# Nanobody recognition of a peptidase A2 domain

A surface that mixes charged groups with aromatic rings poses a chemical problem: covering it displaces water, and every buried polar group then needs a new partner. The target here, a bacterial peptidase A2 domain-containing protein, presents such a surface to a nanobody. All structures and binding effects described are computed, not measured experimentally.

Target sequence: MPNITTFSTGAPYIYLSIFVAADNNTLHEFDAIFDTGAPRTEFSDTALQYAGFLSATKPVILKNGLQTQKYGKIILPQIQVCGHSIGNLEVFVSHFEKSWGIDALIGLDFLRQFKVEIDYSKGCITSDTLPFVTK

Starting nanobody: QVQLVESGGGLVQAGGSLRLSCAASGSIDSIRRMGWYRQAPGKQRELVAAIRLYHPPKYGDFVKGRFTISRGNAKNTVYLQMNSLSVEDTAVYYCAAKDRFSTRPDPNYWGQGTQVTVSS

Predicted structure:
Amino acid sequence: MPNITTFSTGAPYIYLSIFVAADNNTLHEFDAIFDTGAPRTEFSDTALQYAGFLSATKPVILKNGLQTQKYGKIILPQIQVCGHSIGNLEVFVSHFEKSWGIDALIGLDFLRQFKVEIDYSKGCITSDTLPFVTK
Amino acid sequence: QVQLVESGGGLVQAGGSLRLSCAASGSIDSIRRMGWYRQAPGKQRELVAAIRLYHPPKYGDFVKGRFTISRGNAKNTVYLQMNSLSVEDTAVYYCAAKDRFSTRPDPNYWGQGTQVTVSS
């Protein structure tokens, strides 16, 4: 069944609410950018530390827009994006500038699992699971 | 440490309009979202509207397009435009904010509330 996710068409990026389940079954809400230009999903070290996933080591930050210096990987047990739940997603850990106001970049590693339609006339993303094919 | 101050409440006739304002001060850089909740006597507090930068607003189902939440130019102020008011809208309206770093689903900062009374 397709899910419909609304976004602000006037924003400089497509911003989403996403949710990550922690070890204690707490859902942590994060602000993310829907980013078809990112090959892998990335999370802020600060956001992950705040949610109890890691102790931070602060990397040197490269100064070009949303460019980040990655310094690790972590497996998230459950993440919800666009109303879809994915288990055991491996994500990169990066340091994000506080002024960016985001906690994650949702990349193609997540997005390629769905049929995705972006409609700026309605301000929505329609996302549907790909058909399961048993071979 | 965020302080929220509401204004704009009062008495209005059914079918009328009111505009509520909420100003935030203190550690406002940490605020993830701001919004309005209401509580009528004997009822649970319920979401009216919520907004955060770069996201579409959210509204309670009872709003039915009558209310609009917006941000002020200074980004520390939110407004609630309430149109087509009815007696069922009578309640104390609270400004609320959720800290970016809170793991709780509910807002963690609350104003003192402003009374809205709709007369028939």

Numbering runs sequentially along each chain, without an antibody scheme. Each step mutates the incumbent, the best design so far. The starting nanobody has no reliably modelled pose.

## Step 1: p.His55Gly, p.Arg100Gln, p.Thr103Ile

This combination scores below the starting design. Neither can be placed confidently on the target, so contacts cannot explain the difference.

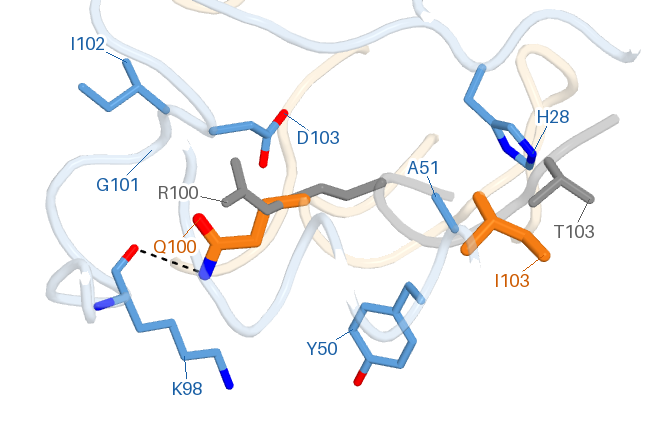
p.Arg100Gln and p.Thr103Ile near target His28, Tyr50 and Asp103, with old side chains gray, new ones orange and target residues blue. These views use one predicted model apiece and draw its polar contacts as dashes; the text follows the consensus of the predictions, so the two can differ.

## Step 2: p.Arg100Leu, p.Phe101Leu, p.Ser102Ile

These mutations are predicted to be neutral. Three aliphatic side chains in the binder's CDR3 loop leave the pose unresolved, and the starting design stays.

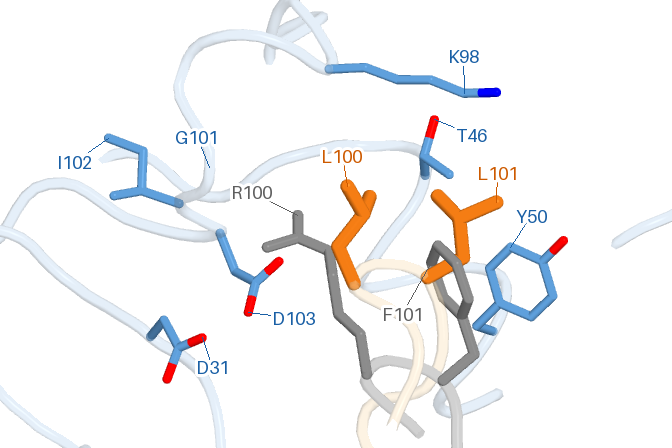
p.Arg100Leu and p.Phe101Leu near target Asp31, Thr46 and Tyr50.

## Step 3: p.His55Phe, p.Thr103Pro

The pair is expected to enhance affinity and is carried forward. A defined pose emerges: Phe55 in CDR2 rests against target Tyr15, Leu16 and Asp31, while Pro103 in CDR3 grazes target Leu27, His28 and Tyr50. A ring less polar than histidine plausibly suits this strand surface, although the proline may also help by stiffening its loop.

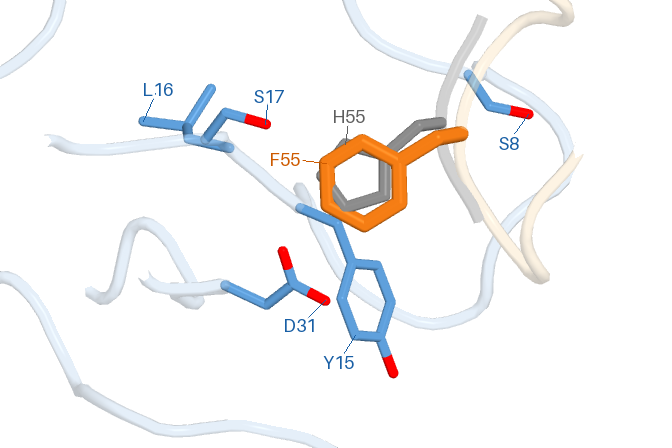
p.His55Phe beside target Tyr15, Leu16 and Asp31.

## Step 4: p.Tyr54Asp, p.Pro56Asn

Predicted affinity decreases. In the incumbent's CDR2, Tyr54 covers target Ala11, Pro12 and Tyr15, and Pro56 brushes target Phe7 and Ser8. The variant has no dependable pose, perhaps because small polar side chains match this largely nonpolar patch poorly.

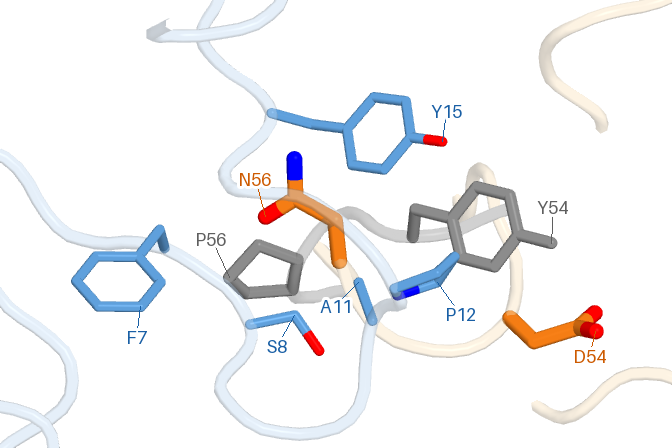
p.Tyr54Asp and p.Pro56Asn overlaid on the incumbent's pose, near target Phe7, Pro12 and Tyr15.

## Step 5: p.Ser30Asn, p.Phe101Trp

The variant scores about level with the incumbent, which stays. Binder Trp101 keeps phenylalanine's contacts with target Thr46 and Tyr50 and adds Ala47. In CDR1, Asn30 just reaches target Lys98, where serine had no steady partner, but binder Arg32 stops packing against target Asp31. These small changes may cancel.

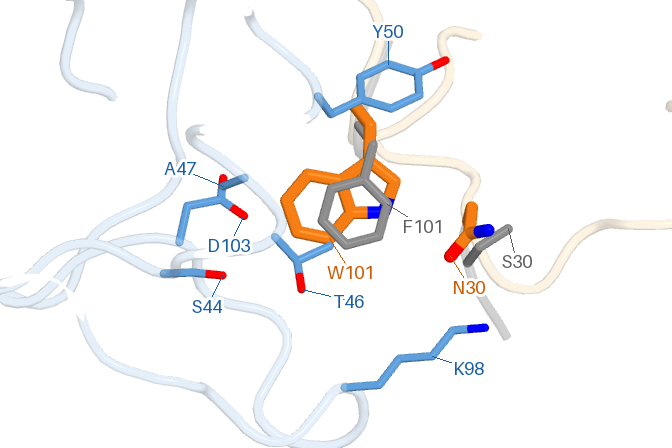
p.Phe101Trp and p.Ser30Asn with target Thr46, Ala47, Tyr50 and Lys98.

## Step 6: p.Ser30Trp, p.Phe55Val, p.Pro103His

The result is a predicted loss. Both residues gained in step 3 are replaced, and the pose becomes uncertain again. Valine may be too short to cover target Tyr15 and Leu16, though either accompanying mutation could be responsible.

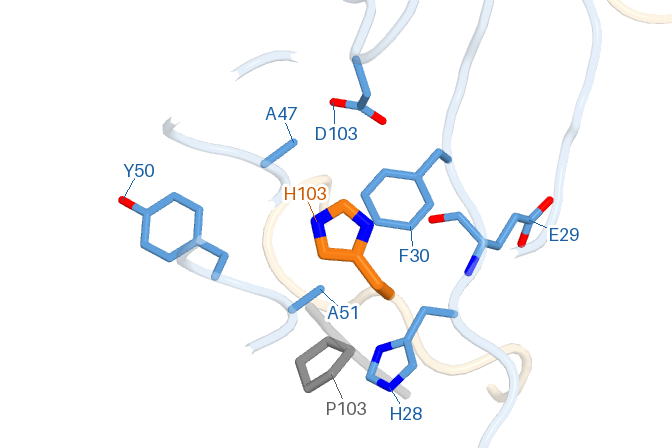
p.Pro103His near target His28, Phe30 and Tyr50.

## Step 7: p.Asp99Leu, p.Phe101Tyr, p.Arg104Val

This CDR3 set is predicted to be beneficial and becomes the incumbent. Tyr101 retains packing against target Thr46 and Tyr50, adds Ala47 and Asp103, and hydrogen-bonds to that aspartate. The backbone of binder Ser102 gains a hydrogen bond to target Tyr50, while binder Arg32 and Arg33 lose salt bridges to target Asp103 and Glu29, respectively.

A hydroxyl meeting a carboxylate is an attractive explanation. Binder positions 99 and 104 make no steady contact before or after, but could contribute through loop shape.

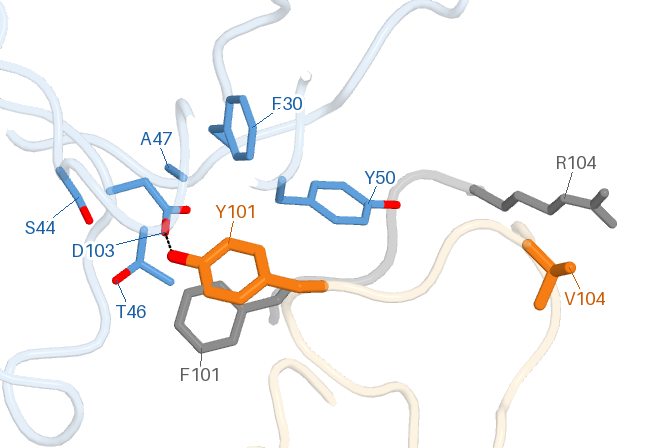
p.Phe101Tyr and p.Arg104Val with target Thr46, Tyr50 and Asp103.

## Step 8: p.Arg32Met, p.Arg100Ser, p.Tyr101Leu

Predicted affinity decreases sharply, and no trustworthy pose remains. In the incumbent, Arg32 pairs with target Glu29 and Asp31, and Arg100 with target Asp31 and Asp103. Removing both charges along with the tyrosine hydroxyl probably leaves this acidic cluster short of partners.

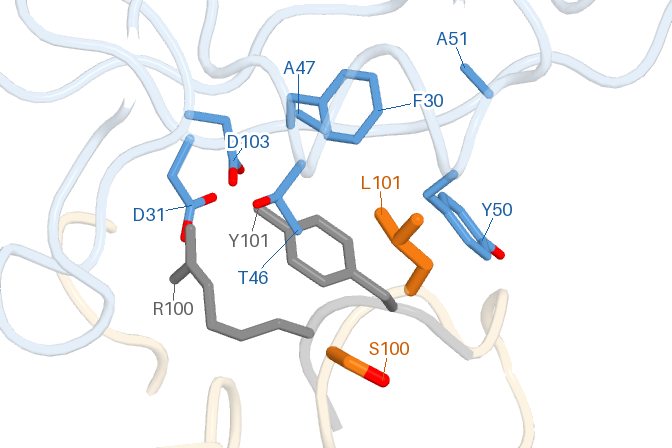
p.Tyr101Leu and p.Arg100Ser overlaid on the incumbent's pose, near target Asp31, Tyr50 and Asp103.

## Step 9: p.Phe55Trp, p.Pro103Met

The pair is expected to reduce affinity. Binder Trp55 adds target Ser17 to phenylalanine's contacts, and Met103 lies against target Tyr50, which proline only skimmed. The backbone hydrogen bond to that tyrosine moves from binder Ser102 to Tyr101. Packing grows, so the contacts do not readily explain the loss.

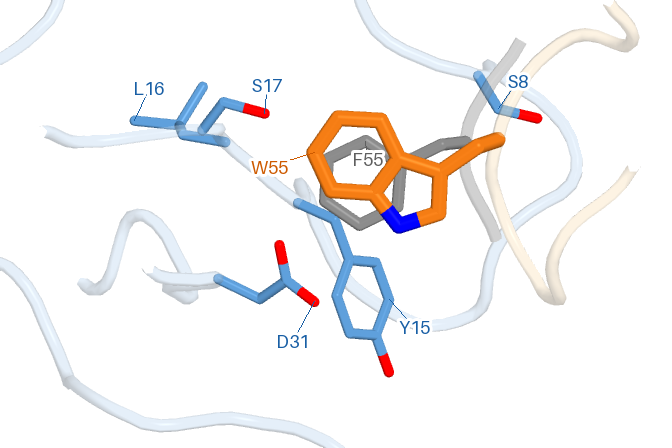
p.Phe55Trp beside target Tyr15, Leu16, Ser17 and Asp31.

## Step 10: p.Tyr54Ala, p.Phe55Ser, p.Ser102Arg

This variant scores below the incumbent, and its pose shifts. Binder Ala54 sits on target Tyr15, Leu16 and Ser17, abandoning Ala11 and Pro12, while Ser55 trades ring packing for a backbone hydrogen bond to target Ser8. Binder Arg102 lacks serine's bond to target Tyr50. Losing two neighbouring rings may let CDR2 slide.

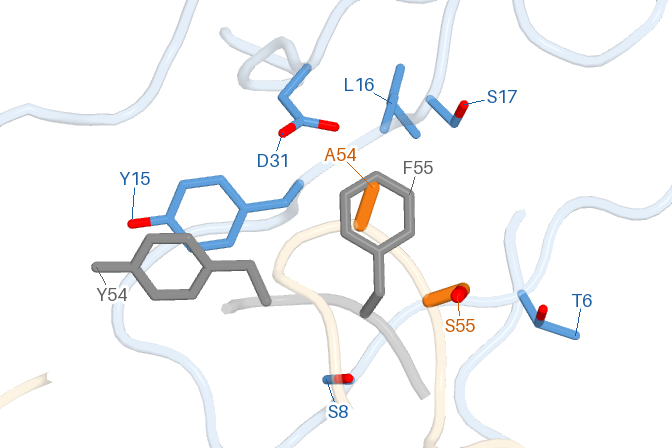
p.Tyr54Ala and p.Phe55Ser near target Ser8 and Tyr15, with the incumbent overlaid on the new pose.

## Step 11: p.Arg32Lys, p.Tyr54Pro

A large predicted loss follows, with no credible pose. Lysine keeps the charge but may not span target Glu29 and Asp31 as arginine does. Proline removes the aromatic ring from target Pro12 and Tyr15 and may distort CDR2. The effects cannot be separated.

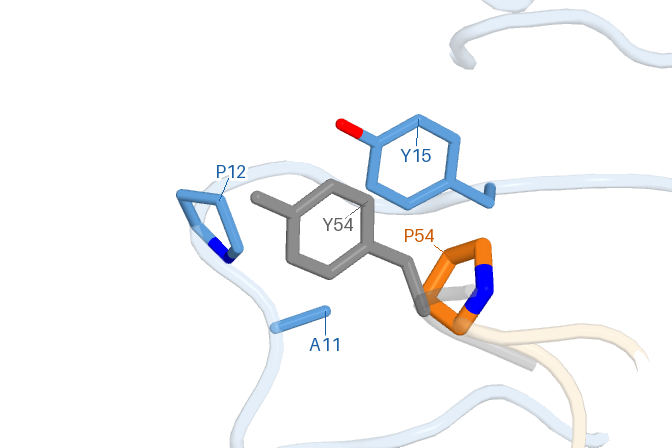
p.Tyr54Pro beside target Ala11, Pro12 and Tyr15.

## Step 12: p.Asp29Gln, p.Tyr101Ile

These mutations are predicted to be deleterious. Binder Gln29 loses aspartate's contact with target Lys98. Of tyrosine's partners, Ile101 keeps only target Tyr50, and target Asp103 loses both that side chain's hydrogen bond and its salt bridge to binder Arg100. Isoleucine seemingly lacks the reach and polarity for this site.

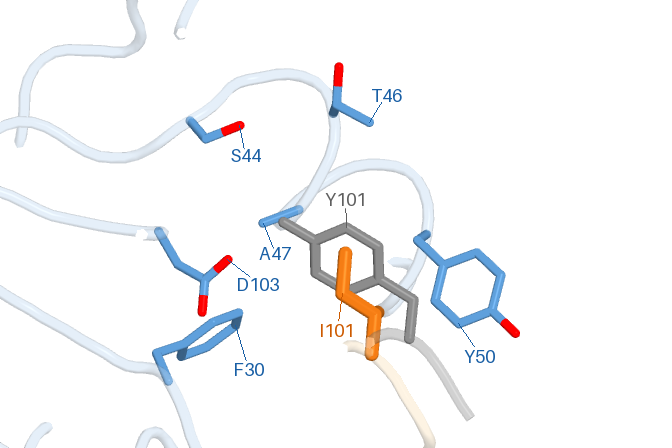
p.Tyr101Ile among target Thr46, Tyr50 and Asp103.

## Step 13: p.Arg33Lys, p.Arg52Met, p.Ser102Asn

The set is expected to reduce affinity. Arg52 in CDR2 hydrogen-bonds to target Ser17 and forms salt bridges with Glu29 and Asp31, whereas methionine only grazes Ser17 and Asp31. Contacts at binder positions 33 and 102 are unchanged, making the lost charge the likeliest cause.

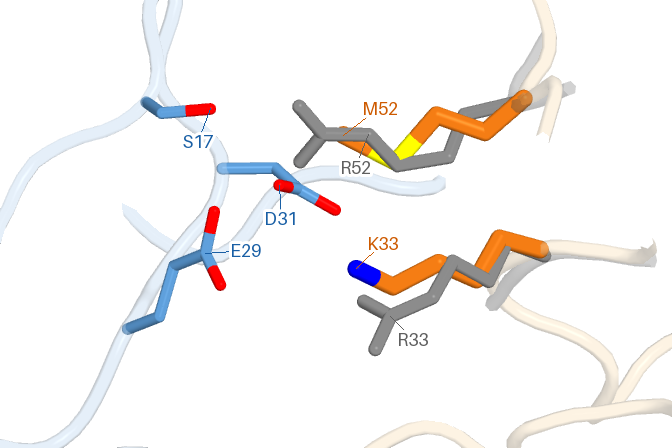
p.Arg52Met and p.Arg33Lys with target Ser17, Glu29 and Asp31.

## Step 14: p.Arg32His, p.Phe55Ile, p.Ser102Met

Predicted affinity decreases. Binder His32 hydrogen-bonds to target Asp31 but forfeits arginine's two salt bridges. Ile55 covers much the same patch as phenylalanine, and Met102 preserves the backbone bond to target Tyr50. Weaker charge pairing may be responsible, although binder Arg33 regains its bridge to target Glu29.

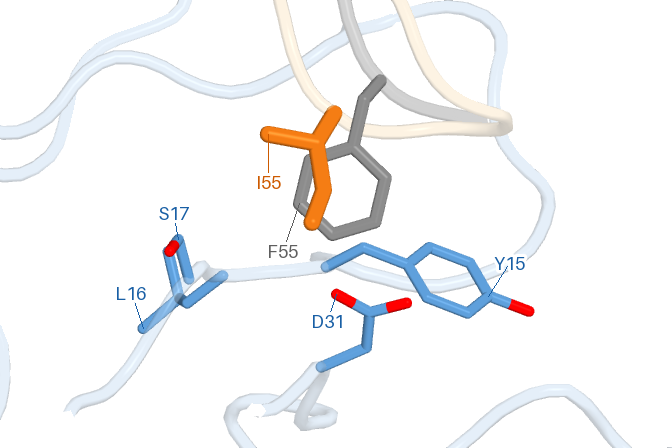
p.Phe55Ile beside target Tyr15, Leu16, Ser17 and Asp31.

## Step 15: p.Arg52Lys, p.Lys98Arg, p.Pro105Ser

This combination brings a large predicted gain and is kept. Binder Lys52 preserves arginine's bonds to target Ser17, Glu29 and Asp31, while CDR3 positions 98 and 105 remain without steady contacts.

Elsewhere, target Glu29 gains a backbone hydrogen bond from binder Arg32 and a salt bridge from Arg33, and binder Pro103 settles against target Thr26. Binder Arg100 gives up bonds to target Asp31 and Gly101. The loops may have readjusted, but no single mutation can be credited.

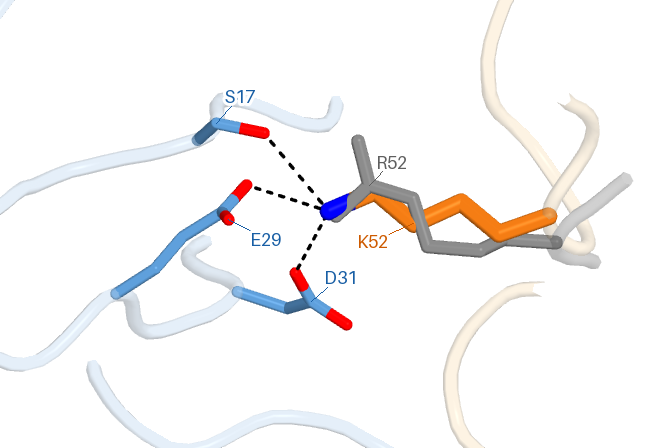
p.Arg52Lys with target Ser17, Glu29 and Asp31.

## The resulting design

The best design combines the mutations of steps 3, 7 and 15. It scores far above the start, with an interface modelled at moderate confidence.

Final nanobody: QVQLVESGGGLVQAGGSLRLSCAASGSIDSIRRMGWYRQAPGKQRELVAAIKLYFPPKYGDFVKGRFTISRGNAKNTVYLQMNSLSVEDTAVYYCAARLRYSPVSDPNYWGQGTQVTVSS

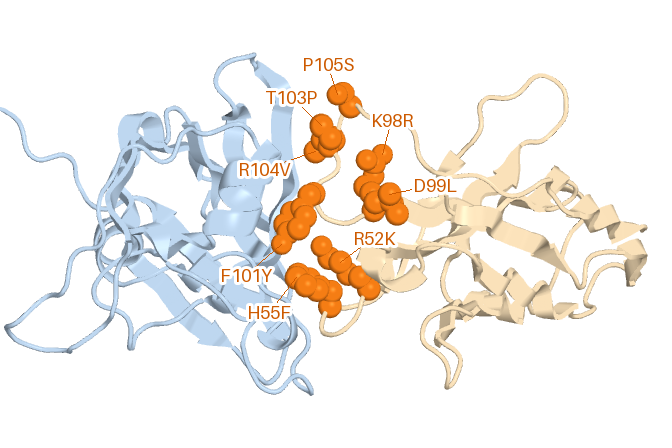
The final complex, with the target pale blue, the binder pale orange and mutated side chains as orange spheres.

## What the target asks of a binder

The predictions favor positive charge facing target Glu29, Asp31 and Asp103, supplied by binder Arg32, Arg33, Lys52 and Arg100. They also favor aromatic rings on either side: binder Tyr54 and Phe55 around target Tyr15, and binder Tyr101 against target Thr46, Ala47 and Tyr50, with a hydrogen bond to Asp103. Compact nonpolar residues complete the interface: binder Pro56, Pro103 and Val104, the last now pairing backbones with target Leu27.

The changes to avoid, all inferred from combined mutations, are replacing binder Arg32, neutralizing position 52, removing the aromatic rings at 54 and 55, and making Tyr101 aliphatic. Extra bulk offers no evident advantage, since neither variant with tryptophan at 55 or 101 gives a predicted gain.